Designing a small helical binder for a DUF1439 protein

A phenylalanine ends the chain of our target, a DUF1439 domain-containing protein from Bacterioplanoides. Its ring lies in a site made of helix, strand and loop. The binder is a 67-residue miniprotein with two helices.

Target sequence: MNTLPTSRPVLQQLLLITLLAVSNLSWGFSYTLEITGQQIQQKVDTLMPLQKKKLFFTVTLSNARVELTEGQQPISLFSEITLEAPNNIRATGRATISGNLSYNAQQGAFYLHNPVIRQLEIDQLDPGLLPTVKQLAQNAASQTLAKRPVYQLDDQDLKQKLAKTMLKSIRVENQLIKAELSAF

Starting binder: DDDDFEDEEDEDETSEERKKRLLKAALRLISQYRYAMRRNGGKLSKEKRRRFARKFRKIFEALDDDD

Predicted starting complex, target first:
Amino acid sequence: MNTLPTSRPVLQQLLLITLLAVSNLSWGFSYTLEITGQQIQQKVDTLMPLQKKKLFFTVTLSNARVELTEGQQPISLFSEITLEAPNNIRATGRATISGNLSYNAQQGAFYLHNPVIRQLEIDQLDPGLLPTVKQLAQNAASQTLAKRPVYQLDDQDLKQKLAKTMLKSIRVENQLIKAELSAF
Amino acid sequence: DDDDFEDEEDEDETSEERKKRLLKAALRLISQYRYAMRRNGGKLSKEKRRRFARKFRKIFEALDDDD
């Protein structure tokens, strides 16, 4: 949290050089593992579609695109949504799901935690149905994303295997997930 | 210079055997640190913490060597 700002190019370059020198004098160990949005995207693709049925309604989320941004909810999924309802009613639209990244050390796995439907637009849908569709979409996302990781550390990569025991923090920076490994 | 870790480069050791040995050493070092922390009420001197970090960094850098 109290890291030096690296938003300025010249300052960032000088900080990197200084960090290397300080690292030789540092009493601790620190290493940053970088996880790309494409790696998250590949895993999210295997989780699609997300579906919830309740009574006569079926909501399906599909084709989610992952976006990594800095902030409180750094992981966003931009998804297609389909509603199927009685009397051959079928509507489509778009949904945005946002959440935080969490880590399970025993599994070496990263999850999209507390996913929330932030935006929901469905073409030609009766506005009175929107709250119901939003609730079903929320349940569809939560049911799967709470139980299925969006990234798994590779036990065949020795540094990632060490990361399972050393992970200190996770943040999104420069469209990357930065997992800080720290010890001592 | 050194120590319990000090890398014994065995000419018969394969790259995979070396990587497994280094991984085991790194994990053991973390376990030793955690045990020492627990025995000392969660506090170790800055110098002891620095010794653990230094040994671990040597192991970690040895893992970065391309085979």

All structures and effects on binding described here come from a prediction model, not from laboratory experiments. Each candidate is compared with the parent sequence, meaning the best design so far, and every swap is in the binder. At the outset, the model cannot place the binder on the target with confidence.

1. Q: What does L23->Y/A26->V/R50->V do to the starting binder? A: The candidate is inferior by the score and is dropped. It adds an aromatic ring and a branched side chain to the first helix and removes a positive charge from the second. Neither version docks convincingly, so no contacts explain the difference.

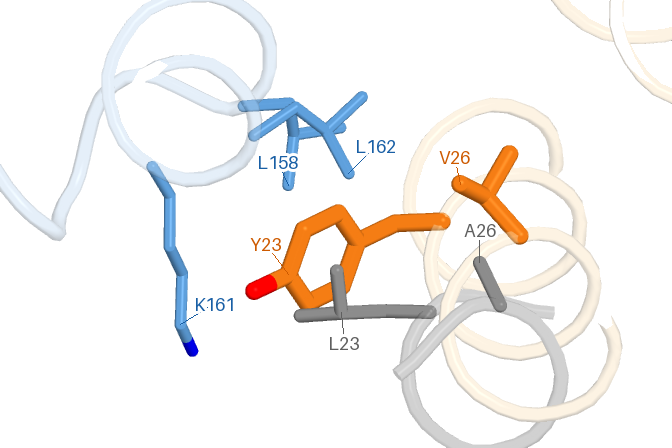
L23->Y and A26->V near target L158, K161 and L162, with old side chains gray, new ones orange and target residues blue. The close-ups each come from a single predicted structure, whose polar contacts are dashed; only those that persist from model to model count as bonds in the text.

2. Q: How does I30->L/F52->Y/F56->M fare? A: The model finds it more likely to bind, and it becomes the parent sequence. A defined pose appears. L30, in the first helix, rests against target T165, M166 and F184. In the second helix, Y52 meets target F184, while M56 reaches F29, M166 and F184. Together they plausibly form a hydrophobic cradle for the target's terminal ring, though no single swap can take the credit.

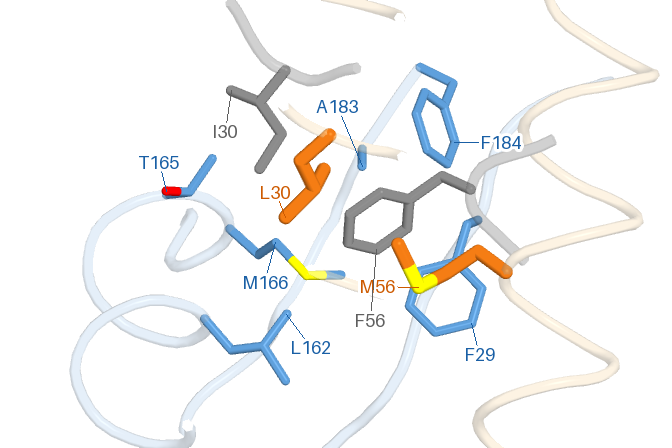
F56->M and I30->L with target F29, T165, M166 and F184.

3. Q: What follows from L23->E/R49->Q/A53->T? A: These swaps are predicted to impair binding severely and are discarded. In the parent sequence, L23 lies against target L158, K159 and L162, and A53 against G28 and F29. R49 touches target W27 and hydrogen-bonds to the F184 backbone. The candidate has no reliable pose. A charge beside leucines, a shorter side chain at 49 or crowding at 53 could each contribute.

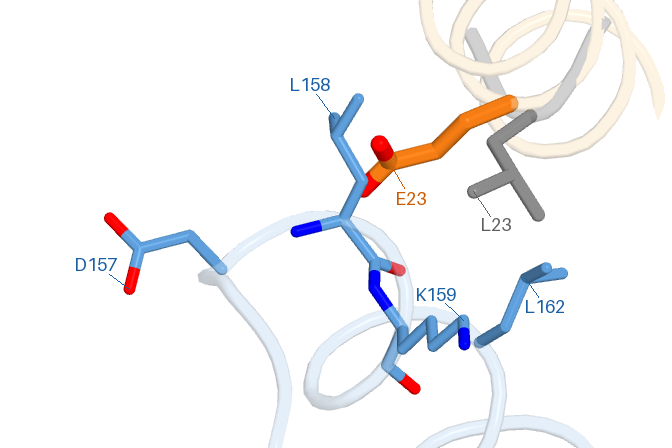
L23->E, overlaid on the earlier pose, beside target L158, K159 and L162.

4. Q: And Y33->S/M56->L/F60->M? A: By the model, this candidate is less likely to bind, so the parent sequence stays. Y33 and M56 both contact target F184 beforehand, and F60, in the second helix, sits among target F29, Y31, M166 and L181. Afterwards the placement is uncertain. Losing two aromatic rings may leave too little surface against the target, but the three effects cannot be separated.

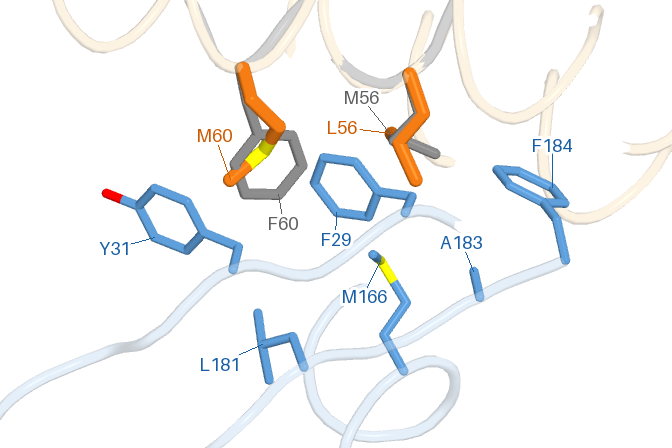
F60->M and M56->L, overlaid on the earlier pose, with target F29, Y31, M166, L181 and F184.

5. Q: What is the effect of K20->R? A: Predicted binding is essentially unchanged, and the swap is not kept. The lysine, in the first helix, leans on target L158, whereas arginine only grazes it. Binder R49 also loses its hydrogen bond to the target F184 backbone, which suggests that neither interaction is crucial.

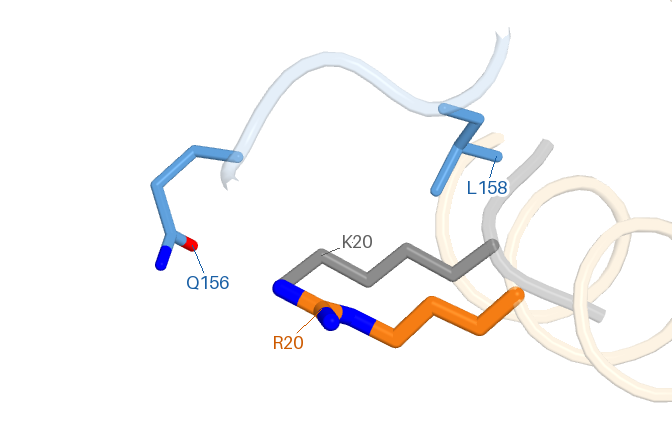
K20->R next to target Q156 and L158.

6. Q: Where does L23->M/R49->W/A53->Y lead? A: The candidate is far inferior by the score and is set aside. It has no dependable pose to replace the contacts of L23 with the target helix, R49 with target W27 and A53 with target G28 and F29. Alanine fits close to a glycine, where tyrosine may lack room, although the other two swaps could also be responsible.

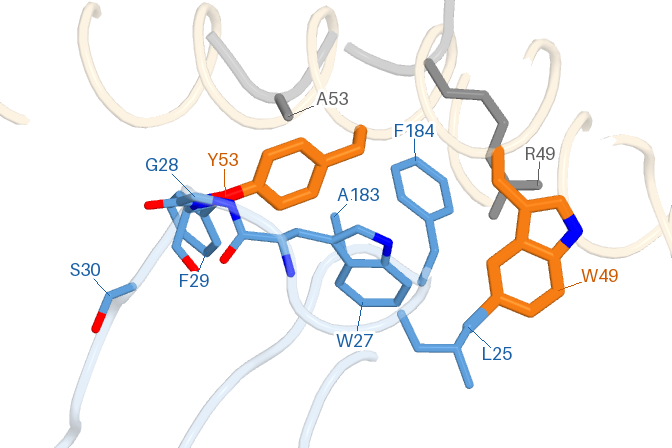
A53->Y and R49->W near target W27, G28, F29 and F184.

7. Q: What happens with Y33->V alone? A: It is predicted to impair binding and is not adopted. Tyrosine reaches from the first helix to target F184, but with valine the model no longer settles on a pose. A short side chain probably cannot cover that ring, which would also fit the serine in candidate 4.

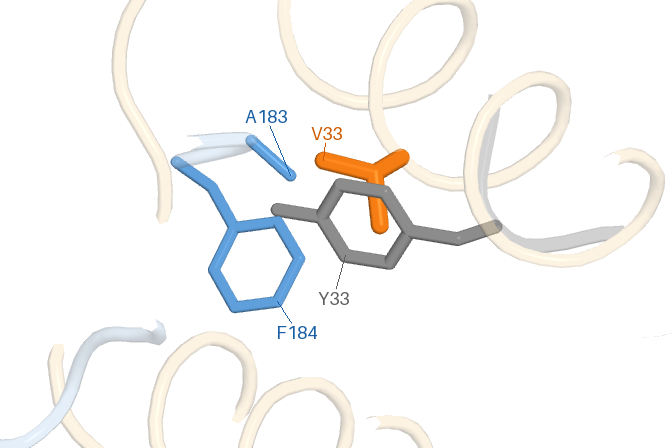
Y33->V beside target A183 and F184.

8. Q: And L23->Y alone? A: This candidate is superior by the score and takes over as the parent sequence. Tyrosine keeps leucine's contacts with target L158 and L162 and trades K159 for K161. Its broad ring may cover the leucines and the lysine's hydrocarbon stem better. The same swap appears in candidate 1, but with different companions and in a binder without a settled pose.

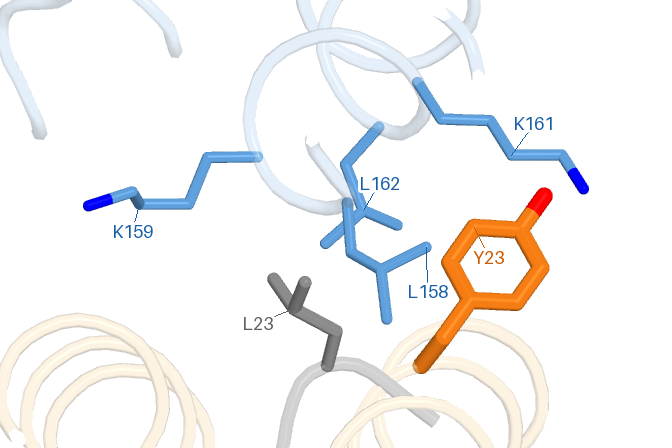
L23->Y among target L158, K159, K161 and L162.

9. Q: How does Y33->F compare? A: The model rates it about as likely to bind, and tyrosine stays. Both side chains lie against target F184. Taken with the valine and serine results, this suggests that the ring matters and its hydroxyl is dispensable.

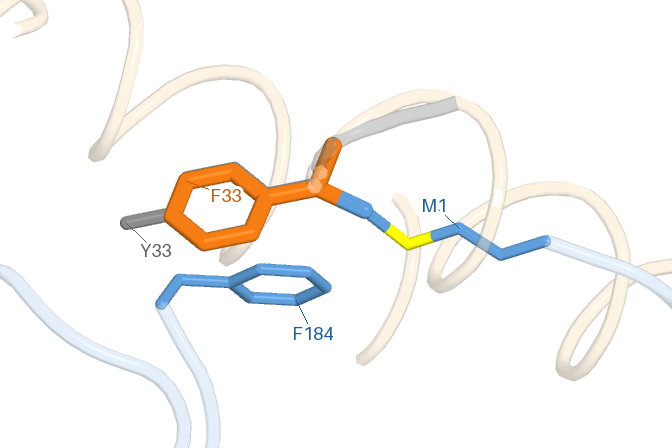
Y33->F with target M1 and F184, the old binder overlaid on the new pose.

10. Q: What comes of L30->H/Y52->T/F60->G? A: Binding is predicted to be much weaker, and the candidate is rejected. In the parent sequence, L30 contacts target M166 and F184, Y52 contacts F184, and F60 touches F29, Y31, K159, L162, M166 and L181. No trustworthy pose survives. The swaps presumably strip away much of the hydrophobic core, and glycine may also loosen the second helix.

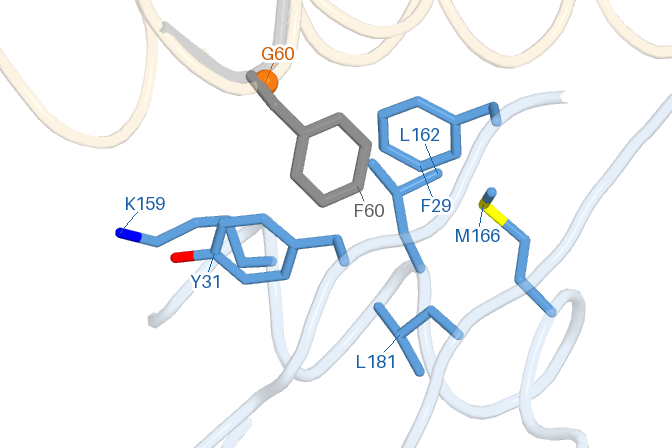
F60->G, overlaid on the earlier pose, amid target F29, Y31, L162, M166 and L181.

11. Q: What does L63->I change? A: It is predicted to improve binding and is carried forward. Either isomer, late in the second helix, touches target L158 and K159. Elsewhere, binder L30 gains target T165, while Y23 loses target L158 and L27 loses target L162. The binder may sit a little differently, but these contacts do not clearly explain the gain.

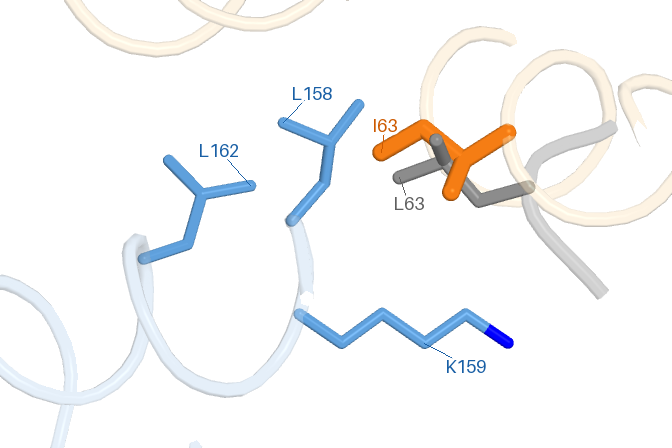
L63->I beside target L158, K159 and L162.

12. Q: How does the model respond to F60->H? A: The candidate is much less likely to bind, by the model, so phenylalanine remains. F60 fills a largely nonpolar pocket lined by target F29, Y31, L162, M166 and L181, with K159 alongside. With histidine, the binder can no longer be placed reliably. A smaller, polar ring probably fills the pocket poorly and is costly to bury. The methionine and glycine candidates are consistent with this, though both carry other swaps.

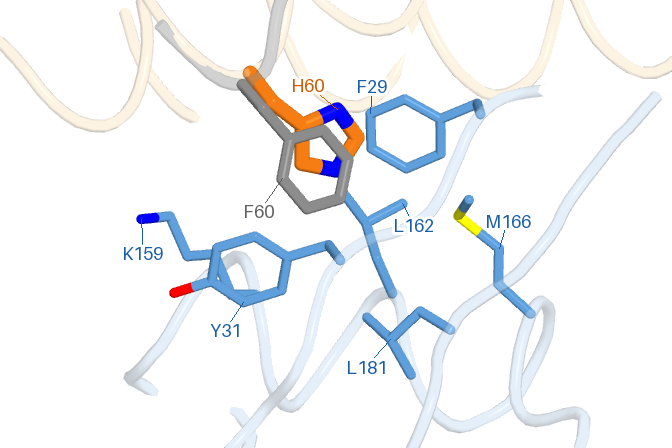
F60->H, overlaid on the earlier pose, amid target F29, Y31, L162, M166 and L181.

13. Q: What about K46->P/D66->V/D67->Q? A: The result is superior by the score, and all three swaps enter the parent sequence. In the second helix, P46 keeps only a trace of lysine's contact with target W27, and position 66 has no lasting contact before or after. At the binder's tip, Q67 engages the target where aspartate does not, touching D157 and L158 and hydrogen-bonding to the L158 backbone. Binder L27 also gains target T165. Removing negative charge near target D157 may help, but no swap is tested separately.

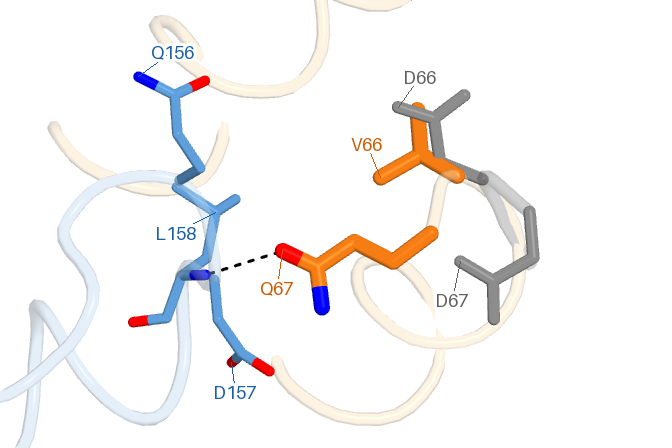
D67->Q and D66->V near target Q156, D157 and L158.

14. Q: What does D12->G do? A: By the score it is level with the parent sequence, which is retained. Neither residue at this loop position makes a persistent contact with the target. Binder L27 loses its contact with target T165 at no evident cost.

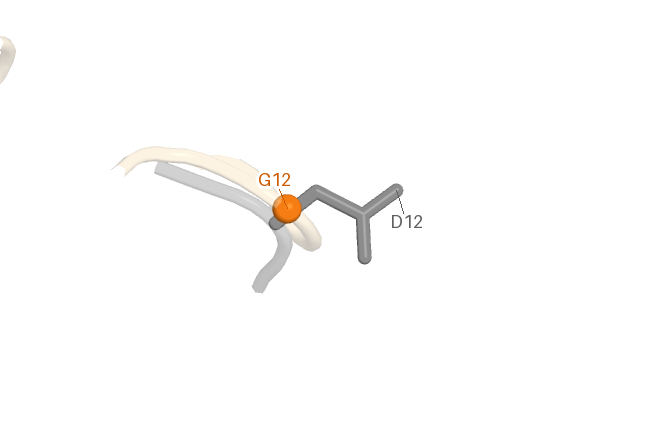
D12->G, with no target residue near enough to be drawn.

15. Q: How does S15->T/Y33->F/L44->V turn out? A: Predicted binding hardly moves, and the swaps are left behind. Position 15, in the first helix, and position 44, in a loop, stay clear of the interface, while F33 keeps the contact with target F184. Binder L27 lets go of target T165 and Q67 stops resting on target L158, so those contacts seem minor.

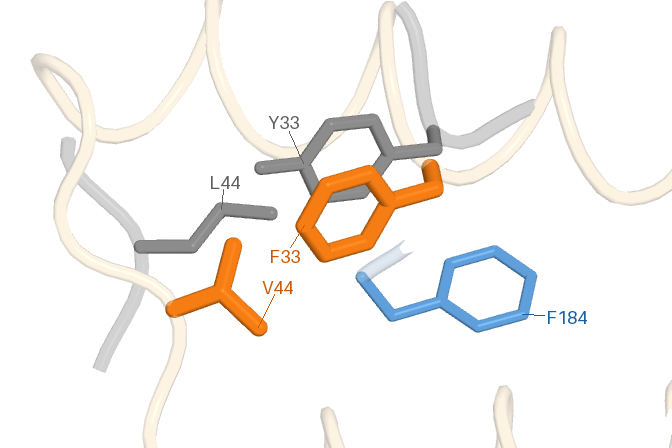
Y33->F and L44->V, shown with target F184.

16. Q: What is the result of A26->H? A: The model makes it less likely to bind, and alanine stays. A26, in the first helix, touches target L162. Histidine keeps that contact, adds M166 and hydrogen-bonds to T165, and binder Y23 regains target L158. However, binder L27 loses target T165 and L30 loses target M166. The bulkier side chain may disturb its neighbors' fit by more than a hydrogen bond can repay.

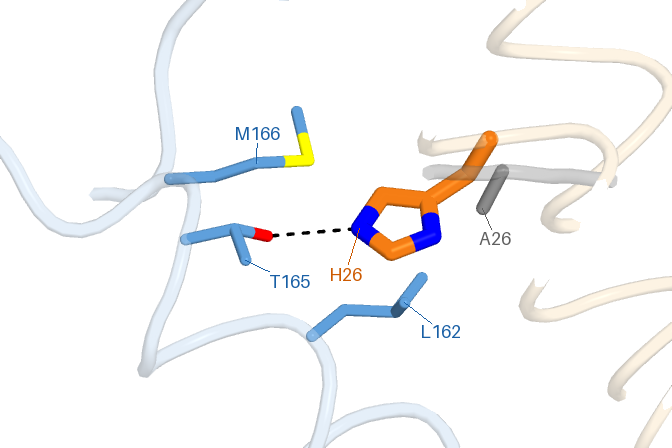
A26->H against target L162, T165 and M166.

Candidate 13 is the best design overall. It carries L23->Y/I30->L/K46->P/F52->Y/F56->M/L63->I/D66->V/D67->Q, has a confidently modelled interface and is predicted to bind far better than the starting binder.

Final binder: DDDDFEDEEDEDETSEERKKRLYKAALRLLSQYRYAMRRNGGKLSPEKRRRYARKMRKIFEAIDDVQ

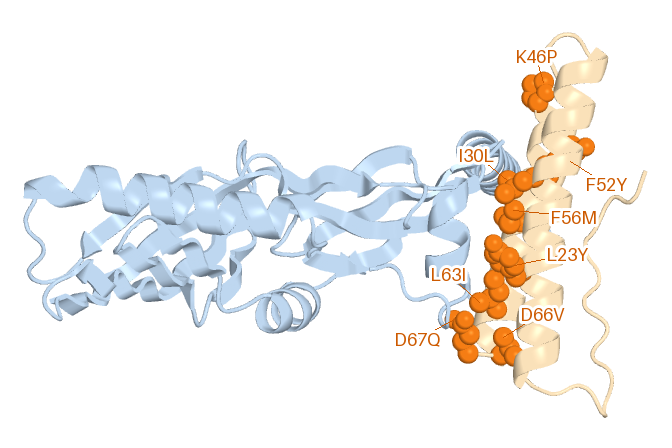
The final complex, with the target pale blue, the binder pale orange and side chains that differ from the start as orange spheres.

For this target, the predictions favor a hydrophobic face spread across both binder helices. Phenylalanine at binder position 60 fills the pocket formed by target F29, Y31, L162, M166 and L181. Target F184 is enclosed by binder L29, L30, Y52, M56 and an aromatic ring at 33, either tyrosine or phenylalanine. Along the target helix bearing L158 to L162, the model prefers tyrosine at binder position 23 and isoleucine at 63.

Polar residues finish the edges of the modelled interface: binder R49 and R50 lie against target W27, D64 forms a salt bridge with target K159, and Q67 hydrogen-bonds to the target L158 backbone. The predictions argue against a polar or smaller side chain at binder position 60, a short one at 33, and added bulk in place of alanine at 26. Alanine also looks safest at 53, although that evidence comes only from combined swaps.